# Refining a minibinder against an archaeal PPC domain

The target is a PPC domain-containing protein from Archaea, and the sequence shown may be a single domain of it.

Target sequence: MASLDQGSDLLEGVSSVAASFGITCGVFSAIGALSFAEIAFYDQSAHIYRNRLMEEPVELISCQGNISSRGEKPFVHAHVSLAGRDYRVYGGHLVRGSVFAAEVHLRDLGKAHLVRMPDFATGLHLWADEP

The site is made mostly of strands, with a few loop residues. The binder is a 65-residue miniprotein.

Starting binder: LRFKNKPYEGWIEDDDGRQVRVMLPPANVEAAEALGVSEDQLYVYMKAAYQGRRPALDVLKENLQ

This is the structural model for those sequences.
């Protein structure tokens, strides 16, 4: 369990905590509050993300994600549920989020090697397990 | 805004004239860069793909030659 610094980006913060524990392949969850965020919905026909800016404080009700590789670089991928001040919940792919307070639980999957490769049918980078 | 736009992030106009914020997934960015396409060209193709409900990379490939 780790707390992220106020003002840091949620995805960058998770990447830093994972690096500090030597986690290159893992899963994580988070709860807390974000000062602002951007989430996205994948347009499966156009192969582009449609983004929504959450420019006011939100509750980070849930954040579920994983840590893997894209090329030779670590990649943090997360989906979230965010509640606004009216208690309505909006969710999607997390693009960025400024931490007000966030508590993160990471689990190391050990020396498993998960690499994301381009998938042309979907237009996304998907995991490609070793044969 | 508290964010700076990254390459291939921005606004397009939908058929109703509404602004829609969009972002190109990394696979499409990498493919377009491998083909030598500029960000401005790819942004045009993102709009066309969104309006035509077709994959942006397919629209791009059809217009190269």
């Amino acid at each position: 369990m780790a707390s992220l610094d106020q003002g840091s980006d949620l995805l960058e913060g998770v990447s830093s905590v994972a690096a500090s524990f030597g986690i290159t392949c893992g899963v994580f969850s988070a709860i807390g509050a974000l000062s602002f965020a951007e989430i996205a919905f994948y347009d499966q026909s156009a192969h582009i993300y449609r983004n929504r800016l959450m420019e006011e404080p939100v509750e980070l009700i849930s954040c579920q994600g994983n840590i893997s590789s894209r090329g030779e670089k670590p990649f943090v991928h997360a989906h979230v549920s965010l509640a606004g001040r009216d208690y309505r919940v909006y969710g999607g792919h997390l693009v960025r989020g400024s931490v007000f307070a966030a508590e993160v639980h990471l689990r190391d999957l050990g020396k498993a090697h998960l690499v994301r490769m381009p998938d042309f049918a979907t237009g996304l980078h998907l995991w490609a397990d070793e044969p | 805004l508290r964010f700076k736009n990254k390459p291939y992030e921005g606004w397009i106009e939908d058929d109703d004239g509404r602004q829609v914020r969009v972002m190109l997934p990394p696979a499409n960015v990498e493919a377009a860069e491998a083909l030598g396409v500029s960000e401005d060209q790819l942004y045009v193709y993102m709009k066309a793909a969104y309006q035509g409900r077709r994959p942006a990379l397919d629209v791009l490939k059809e217009n190269l030659q």

At the outset, the binder's second strand pairs with the target's backbone at Tyr49 and Asn51, while its first helix begins beside target Arg70, Leu124 and His125. All structures and outcomes here are computed predictions, plausible but untested by experiment. Each step is compared with the working design, the best one so far.

## Step 1: L24F + N28D

Binder Leu24, in the second strand, grazes target His47 and Ile48. Asn28, in the first helix, hydrogen-bonds to the backbone of that histidine.

Predicted binding is weaker, and both changes are dropped. The variant has no reliable placement. Aspartate lacks asparagine's hydrogen-bond donor and phenylalanine needs more room, so either could be responsible.

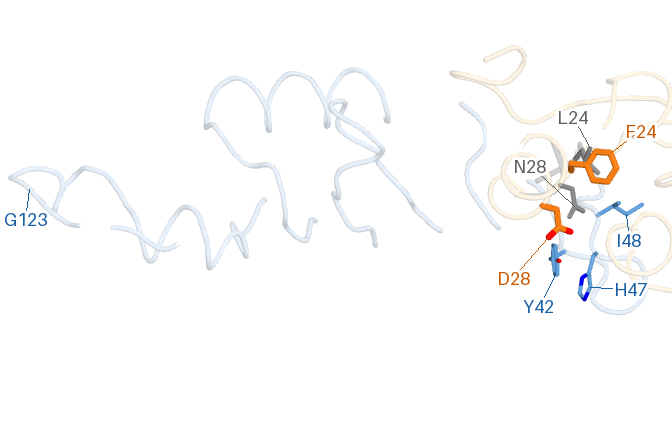
L24F and N28D near target Tyr42, His47, Ile48 and Gly123, with old side chains gray, new ones orange and target residues blue. The close-ups each come from a single predicted structure, whose polar contacts are dashed; the text counts only contacts that most of the models share.

## Step 2: A56F

Ala56, in the binder's third helix, makes a backbone-to-backbone hydrogen bond with target Ala46.

The modelled interface improves, and A56F enters the working design. Phenylalanine keeps the same bond and adds no steady contact, so the contacts leave the gain unexplained.

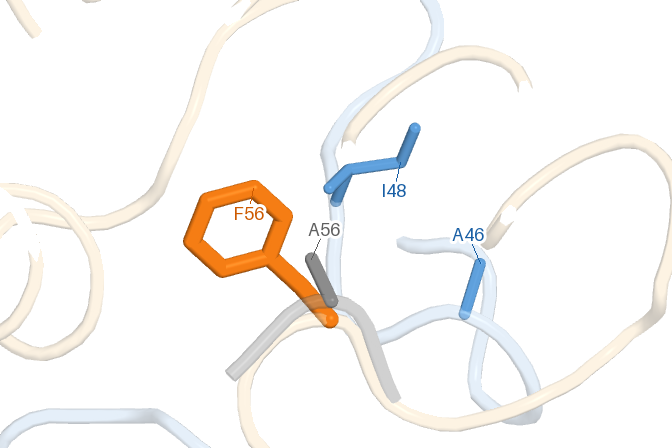
A56F beside target Ala46 and Ile48.

## Step 3: R54N

Binder Arg54 sits in a loop, in light contact with target Ser45 and Ala46.

This change is expected to reduce affinity and is not kept. Asparagine brushes the same two residues. Arginine's charge or length may matter in a way these contacts do not reveal.

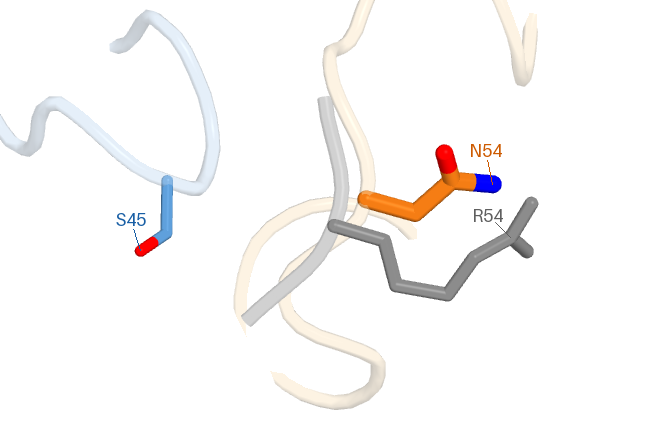
R54N beside target Ser45.

## Step 4: Y50L + F56Q

Tyr50, in the binder's second helix, lies loosely against target Asp43, Ala46 and Arg50. Binder Phe56 holds the backbone bond to Ala46.

The modelled interaction gets much weaker, and the pair is rejected. No dependable complex emerges. Removing two aromatic rings may undermine this side of the binder, though their separate roles are unknown.

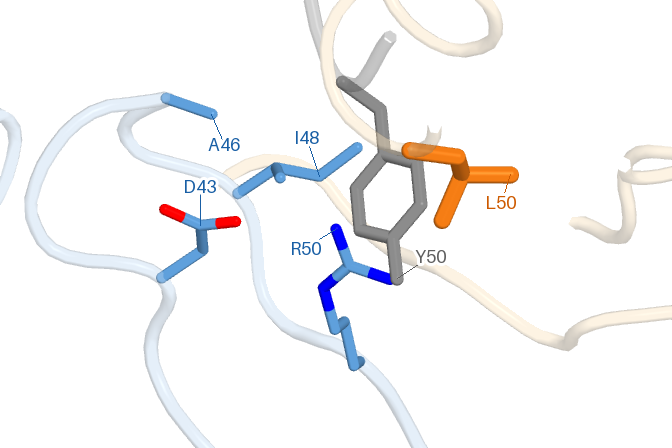
Y50L among target Asp43, Ala46, Ile48 and Arg50.

## Step 5: A27L

Ala27, in the binder's first helix, only skims target Pro118, Gly123 and His125.

Predicted binding is essentially unchanged, so alanine stays. Leucine does pack against target Pro118, Phe120 and Gly123. The patch evidently has room for it, but more contact need not mean a better design.

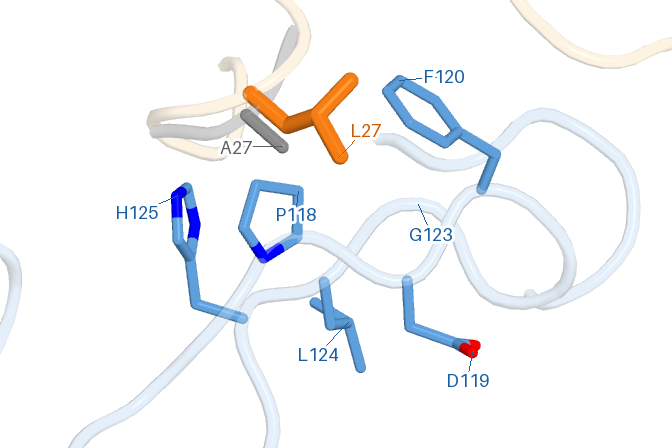
A27L near target Pro118, Phe120, Gly123 and His125.

## Step 6: N5D + Y8P + P25S

Binder Asn5, in a loop, and Tyr8, in the first strand, have no lasting target contact. Pro25, in the loop before the first helix, rests on target Tyr42, His47 and Tyr49.

The modelled interface holds level, and none of the changes is retained. Asp5 and Pro8 make no steady contact either. Ser25 keeps the packing on target Tyr49 and hydrogen-bonds to the Gly123 backbone. Binder Ala27 settles against target Pro118 and His125, while binder Glu9 loses its salt bridge to target Arg96. Gains and losses may cancel.

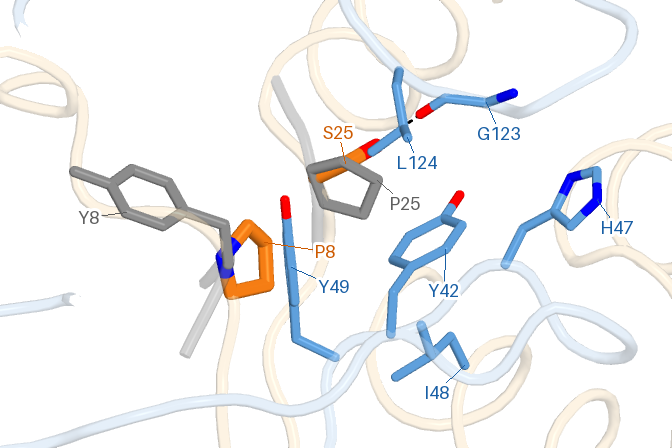
P25S and Y8P, shown with target Tyr42, His47, Tyr49 and Gly123.

## Step 7: L1V + E30P + R53E

Leu1, at the binder's tip, has no persistent target contact. Its first-helix Glu30 lightly meets target Pro118 and His125, and its loop residue Arg53 grazes target Ser45.

The variant is expected to be a weaker binder and is set aside. Its position on the target is uncertain. Proline cannot donate a backbone hydrogen bond and may distort the helix, but the charge reversal or the valine could also contribute.

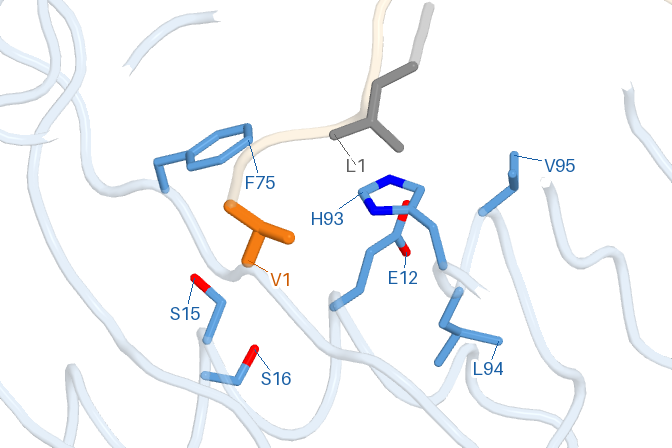
L1V, with the variant laid onto the earlier design's pose, near target Phe75, His93 and Val95.

## Step 8: N5D + N28L

Binder Asn5 has no steady partner, and Asn28 hydrogen-bonds to the backbone of target His47.

Predicted binding is stronger, and both changes are carried forward. Asp5 forms a hydrogen bond involving the backbone with target Arg70. Leu28 packs against target His47 and Gly123, and binder Ala27 now rests on target Pro118. Nonpolar packing may suit position 28 better than the lost polar bond, although neither change is tested alone.

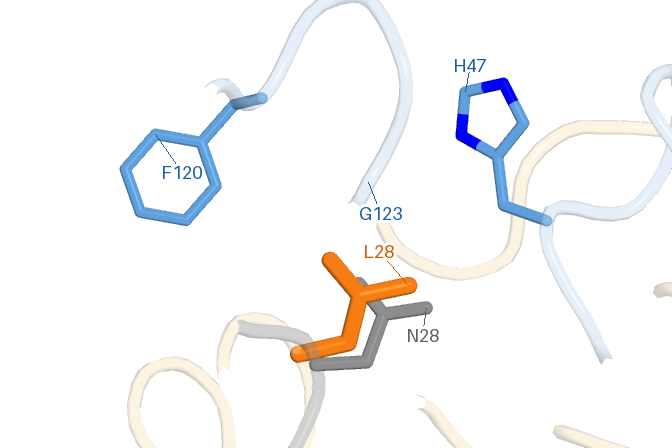
N28L beside target His47, Phe120 and Gly123.

## Step 9: D5R + P25H + R54W

Binder Asp5 hydrogen-bonds with target Arg70, Pro25 nestles against target Tyr42, Tyr49 and Leu124, and Arg54 brushes target Ser45 and Ala46.

The modelled interface deteriorates sharply, so all three are discarded. The binder finds no convincing orientation. Arginine would put positive charge beside target Arg70, histidine may crowd proline's niche, and Arg54 is lost again. Any of these could hurt.

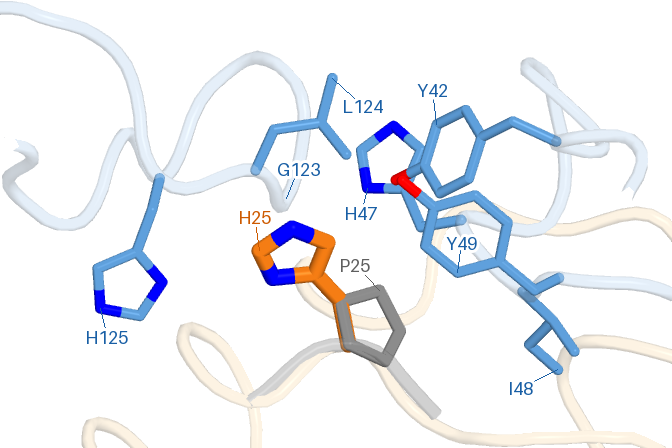
P25H among target Tyr42, His47, Tyr49 and Leu124.

## Step 10: R21H + P26I

Arg21, in the binder's second strand, forms a salt bridge with target Glu38, pairs with the Asn51 backbone and packs on Asn51 and Leu53. It also sits near the like-charged target Arg96. Binder Pro26, in the first helix, just reaches target Arg70 and His125.

Expected affinity stays about the same, and the working design stands. His21 keeps its contacts with target Asn51, but loses Leu53 and offers Glu38 only a hydrogen bond. Ile26 packs on target Arg70 and His125, and binder Asp5 and Glu30 both gain salt bridges to Arg70. A loss at position 21 may offset a gain around 26.

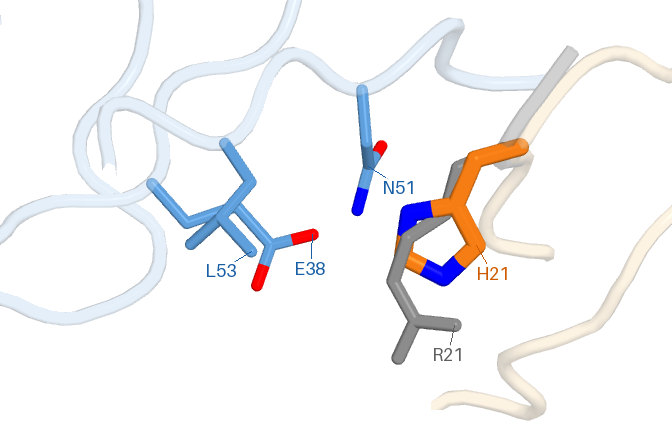
R21H beside target Glu38, Asn51 and Leu53.

## Step 11: P26I + Y50F + Q51N

Binder Pro26 again has only slight contact with target Arg70 and His125. In the binder's second helix, Tyr50 skims target Asp43, Ala46, Ile48 and Arg50, while Gln51 has no regular partner.

Together these changes are expected to enhance affinity, and all join the working design. Ile26 packs as in step 10, and the same two salt bridges to target Arg70 appear. Binder Phe50 keeps tyrosine's light contacts, and binder Asn51 gains none. Isoleucine's larger nonpolar side chain is a plausible contributor, but its effect is not isolated.

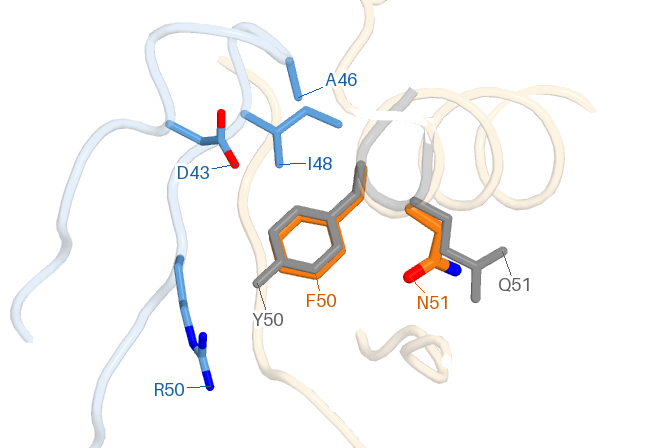
Y50F and Q51N, shown with target Asp43, Ala46, Ile48 and Arg50.

## Step 12: W11T + L35Y

In the working design, neither Trp11 in the first strand nor Leu35 in the first helix touches the target consistently.

The modelled interaction gets stronger, and both changes are adopted. Neither new residue makes steady contact. Binder Arg21 is no longer close to target Arg96, which may ease repulsion, but any benefit appears indirect.

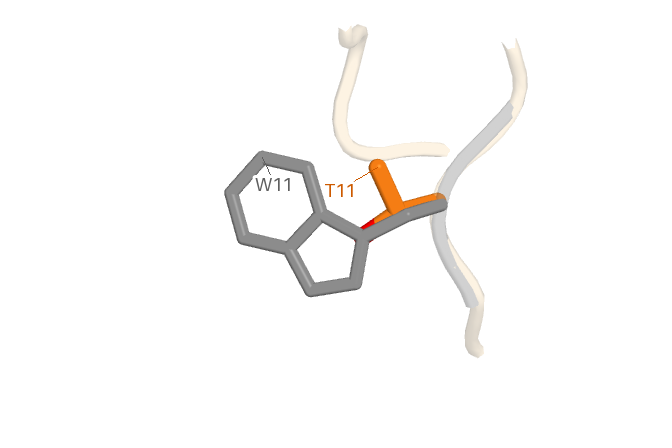
W11T, with no target residue close enough to be drawn.

## Step 13: A27G + E30P + A31E

All three positions lie in the binder's first helix. Ala27 packs on target Pro118, Glu30 forms a salt bridge with target Arg70, and Ala31 grazes target Phe120.

Predicted binding is far weaker, and the changes are abandoned. Gly27 only brushes target His125, Pro30 loses the salt bridge, and Glu31 stays in slight contact with Phe120. Binder Leu28 loses its packing, Ile26 swaps target His125 for Phe75, and Arg21 again nears target Arg96. Glycine and proline both tend to destabilize helices, which could explain such widespread disruption.

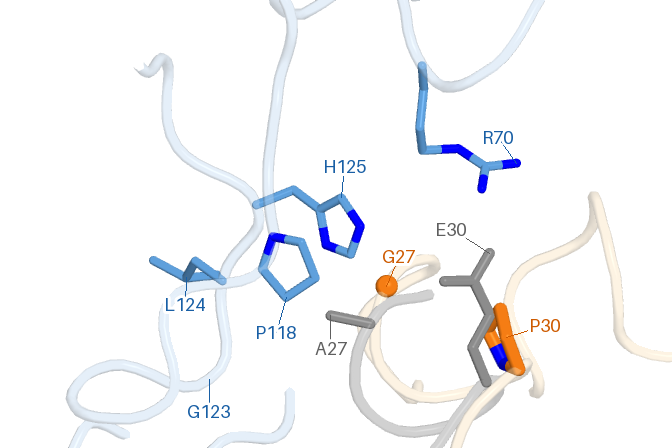
A27G and E30P near target Arg70, Pro118, Gly123 and His125.

## Step 14: A27L + A31Y + R54W

Binder Ala27 rests on target Pro118, Ala31 just meets target Phe120, and Arg54 lies lightly against target Ser45 and Ala46.

This variant is expected to be a much weaker binder and is not kept. Yet Leu27 packs on target Pro118, Phe120, Gly123 and His125, Tyr31 packs on Phe120, and Trp54 retains arginine's light contacts. These contacts do not account for the decline. A27L alone was neutral in an earlier design, so suspicion falls on combined bulk or the loss of Arg54.

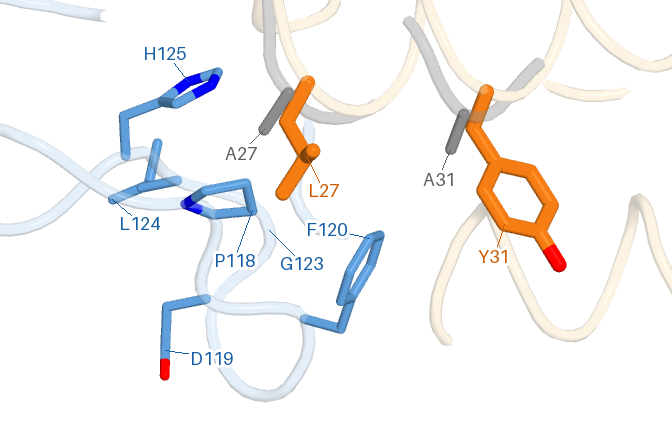
A27L and A31Y beside target Pro118, Phe120, Gly123 and His125.

## Step 15: F56Y

Binder Phe56 makes its backbone hydrogen bond with target Ala46.

The modelled interaction is about as strong as before, and phenylalanine remains. Tyrosine preserves the bond, while binder Phe50 gains packing on target Ile48. The added hydroxyl seems tolerated but unneeded.

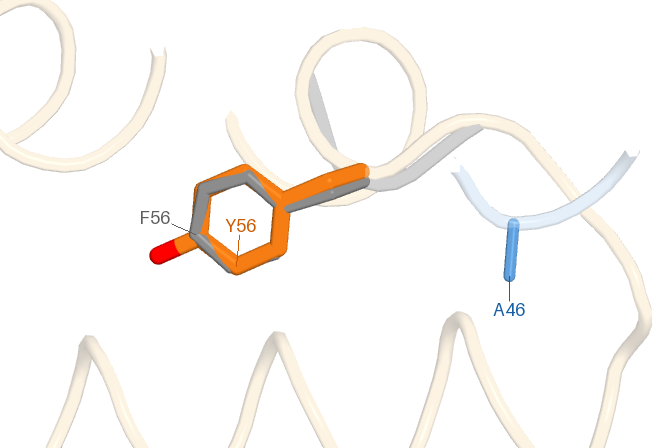
F56Y beside target Ala46.

## Step 16: D5N + E9D

Binder Asp5 forms salt bridges with target Arg70 and Lys73. Glu9, in the binder's first strand, forms one with target Arg96, despite lying near the target's acidic Glu38.

The modelled interface deteriorates, and both changes are left behind. Neutral Asn5 merely grazes its former partners, and the shorter Asp9 has no steady contact. Binder Pro55 gains packing on target His47, apparently too little to replace the lost charge pairs.

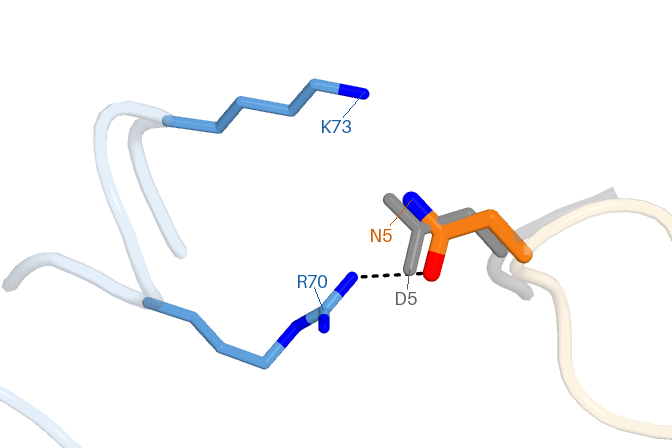
D5N beside target Arg70 and Lys73.

## What this target wants from a binder

The best design is the one from step 12, carrying N5D + W11T + P26I + N28L + L35Y + Y50F + Q51N + A56F. Its interface is modelled with confidence, and its predicted binding is far stronger than the starting design's.

Final binder: LRFKDKPYEGTIEDDDGRQVRVMLPIALVEAAEAYGVSEDQLYVYMKAAFNGRRPFLDVLKENLQ

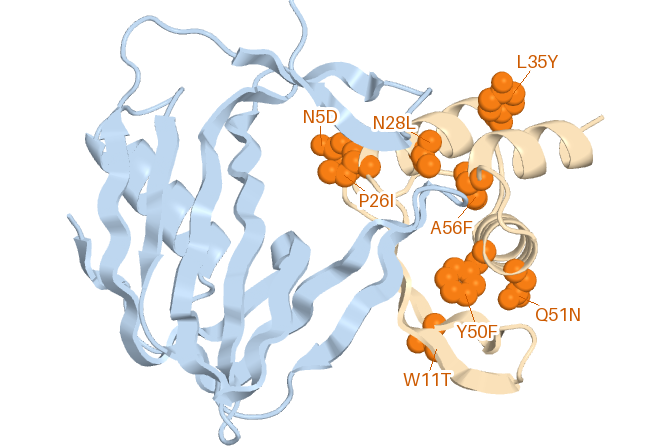
The final complex, with the target pale blue, the binder pale orange and side chains that differ from the start as orange spheres.

The predictions favor a binder strand whose Arg21 and Met23 pair with the backbone of target Asn51 and Tyr49, while binder Val22 and Met46 cover target Ile48. Complementary charges surround it: binder Asp5 and Glu30 face target Arg70, with Asp5 also reaching Lys73; Glu9 meets target Arg96; and Arg21 meets target Glu38.

They also favor nonpolar packing by binder Pro25, Ile26, Ala27 and Leu28, against target Tyr42, His47, Tyr49, Arg70, Pro118 and Gly123 to His125. Binder Phe50 lies on target Arg50, Leu57 rests on target Phe120, and position 56 does well with either phenylalanine or tyrosine.

The models argue against proline at binder position 30, removing the negative charge at 5, enlarging 27 and 31 together, and stripping the rings from 50 and 56, though each was tried only in combination. Arg54 is worth keeping despite its slight contacts, since predicted binding is weaker in every variant that replaces it.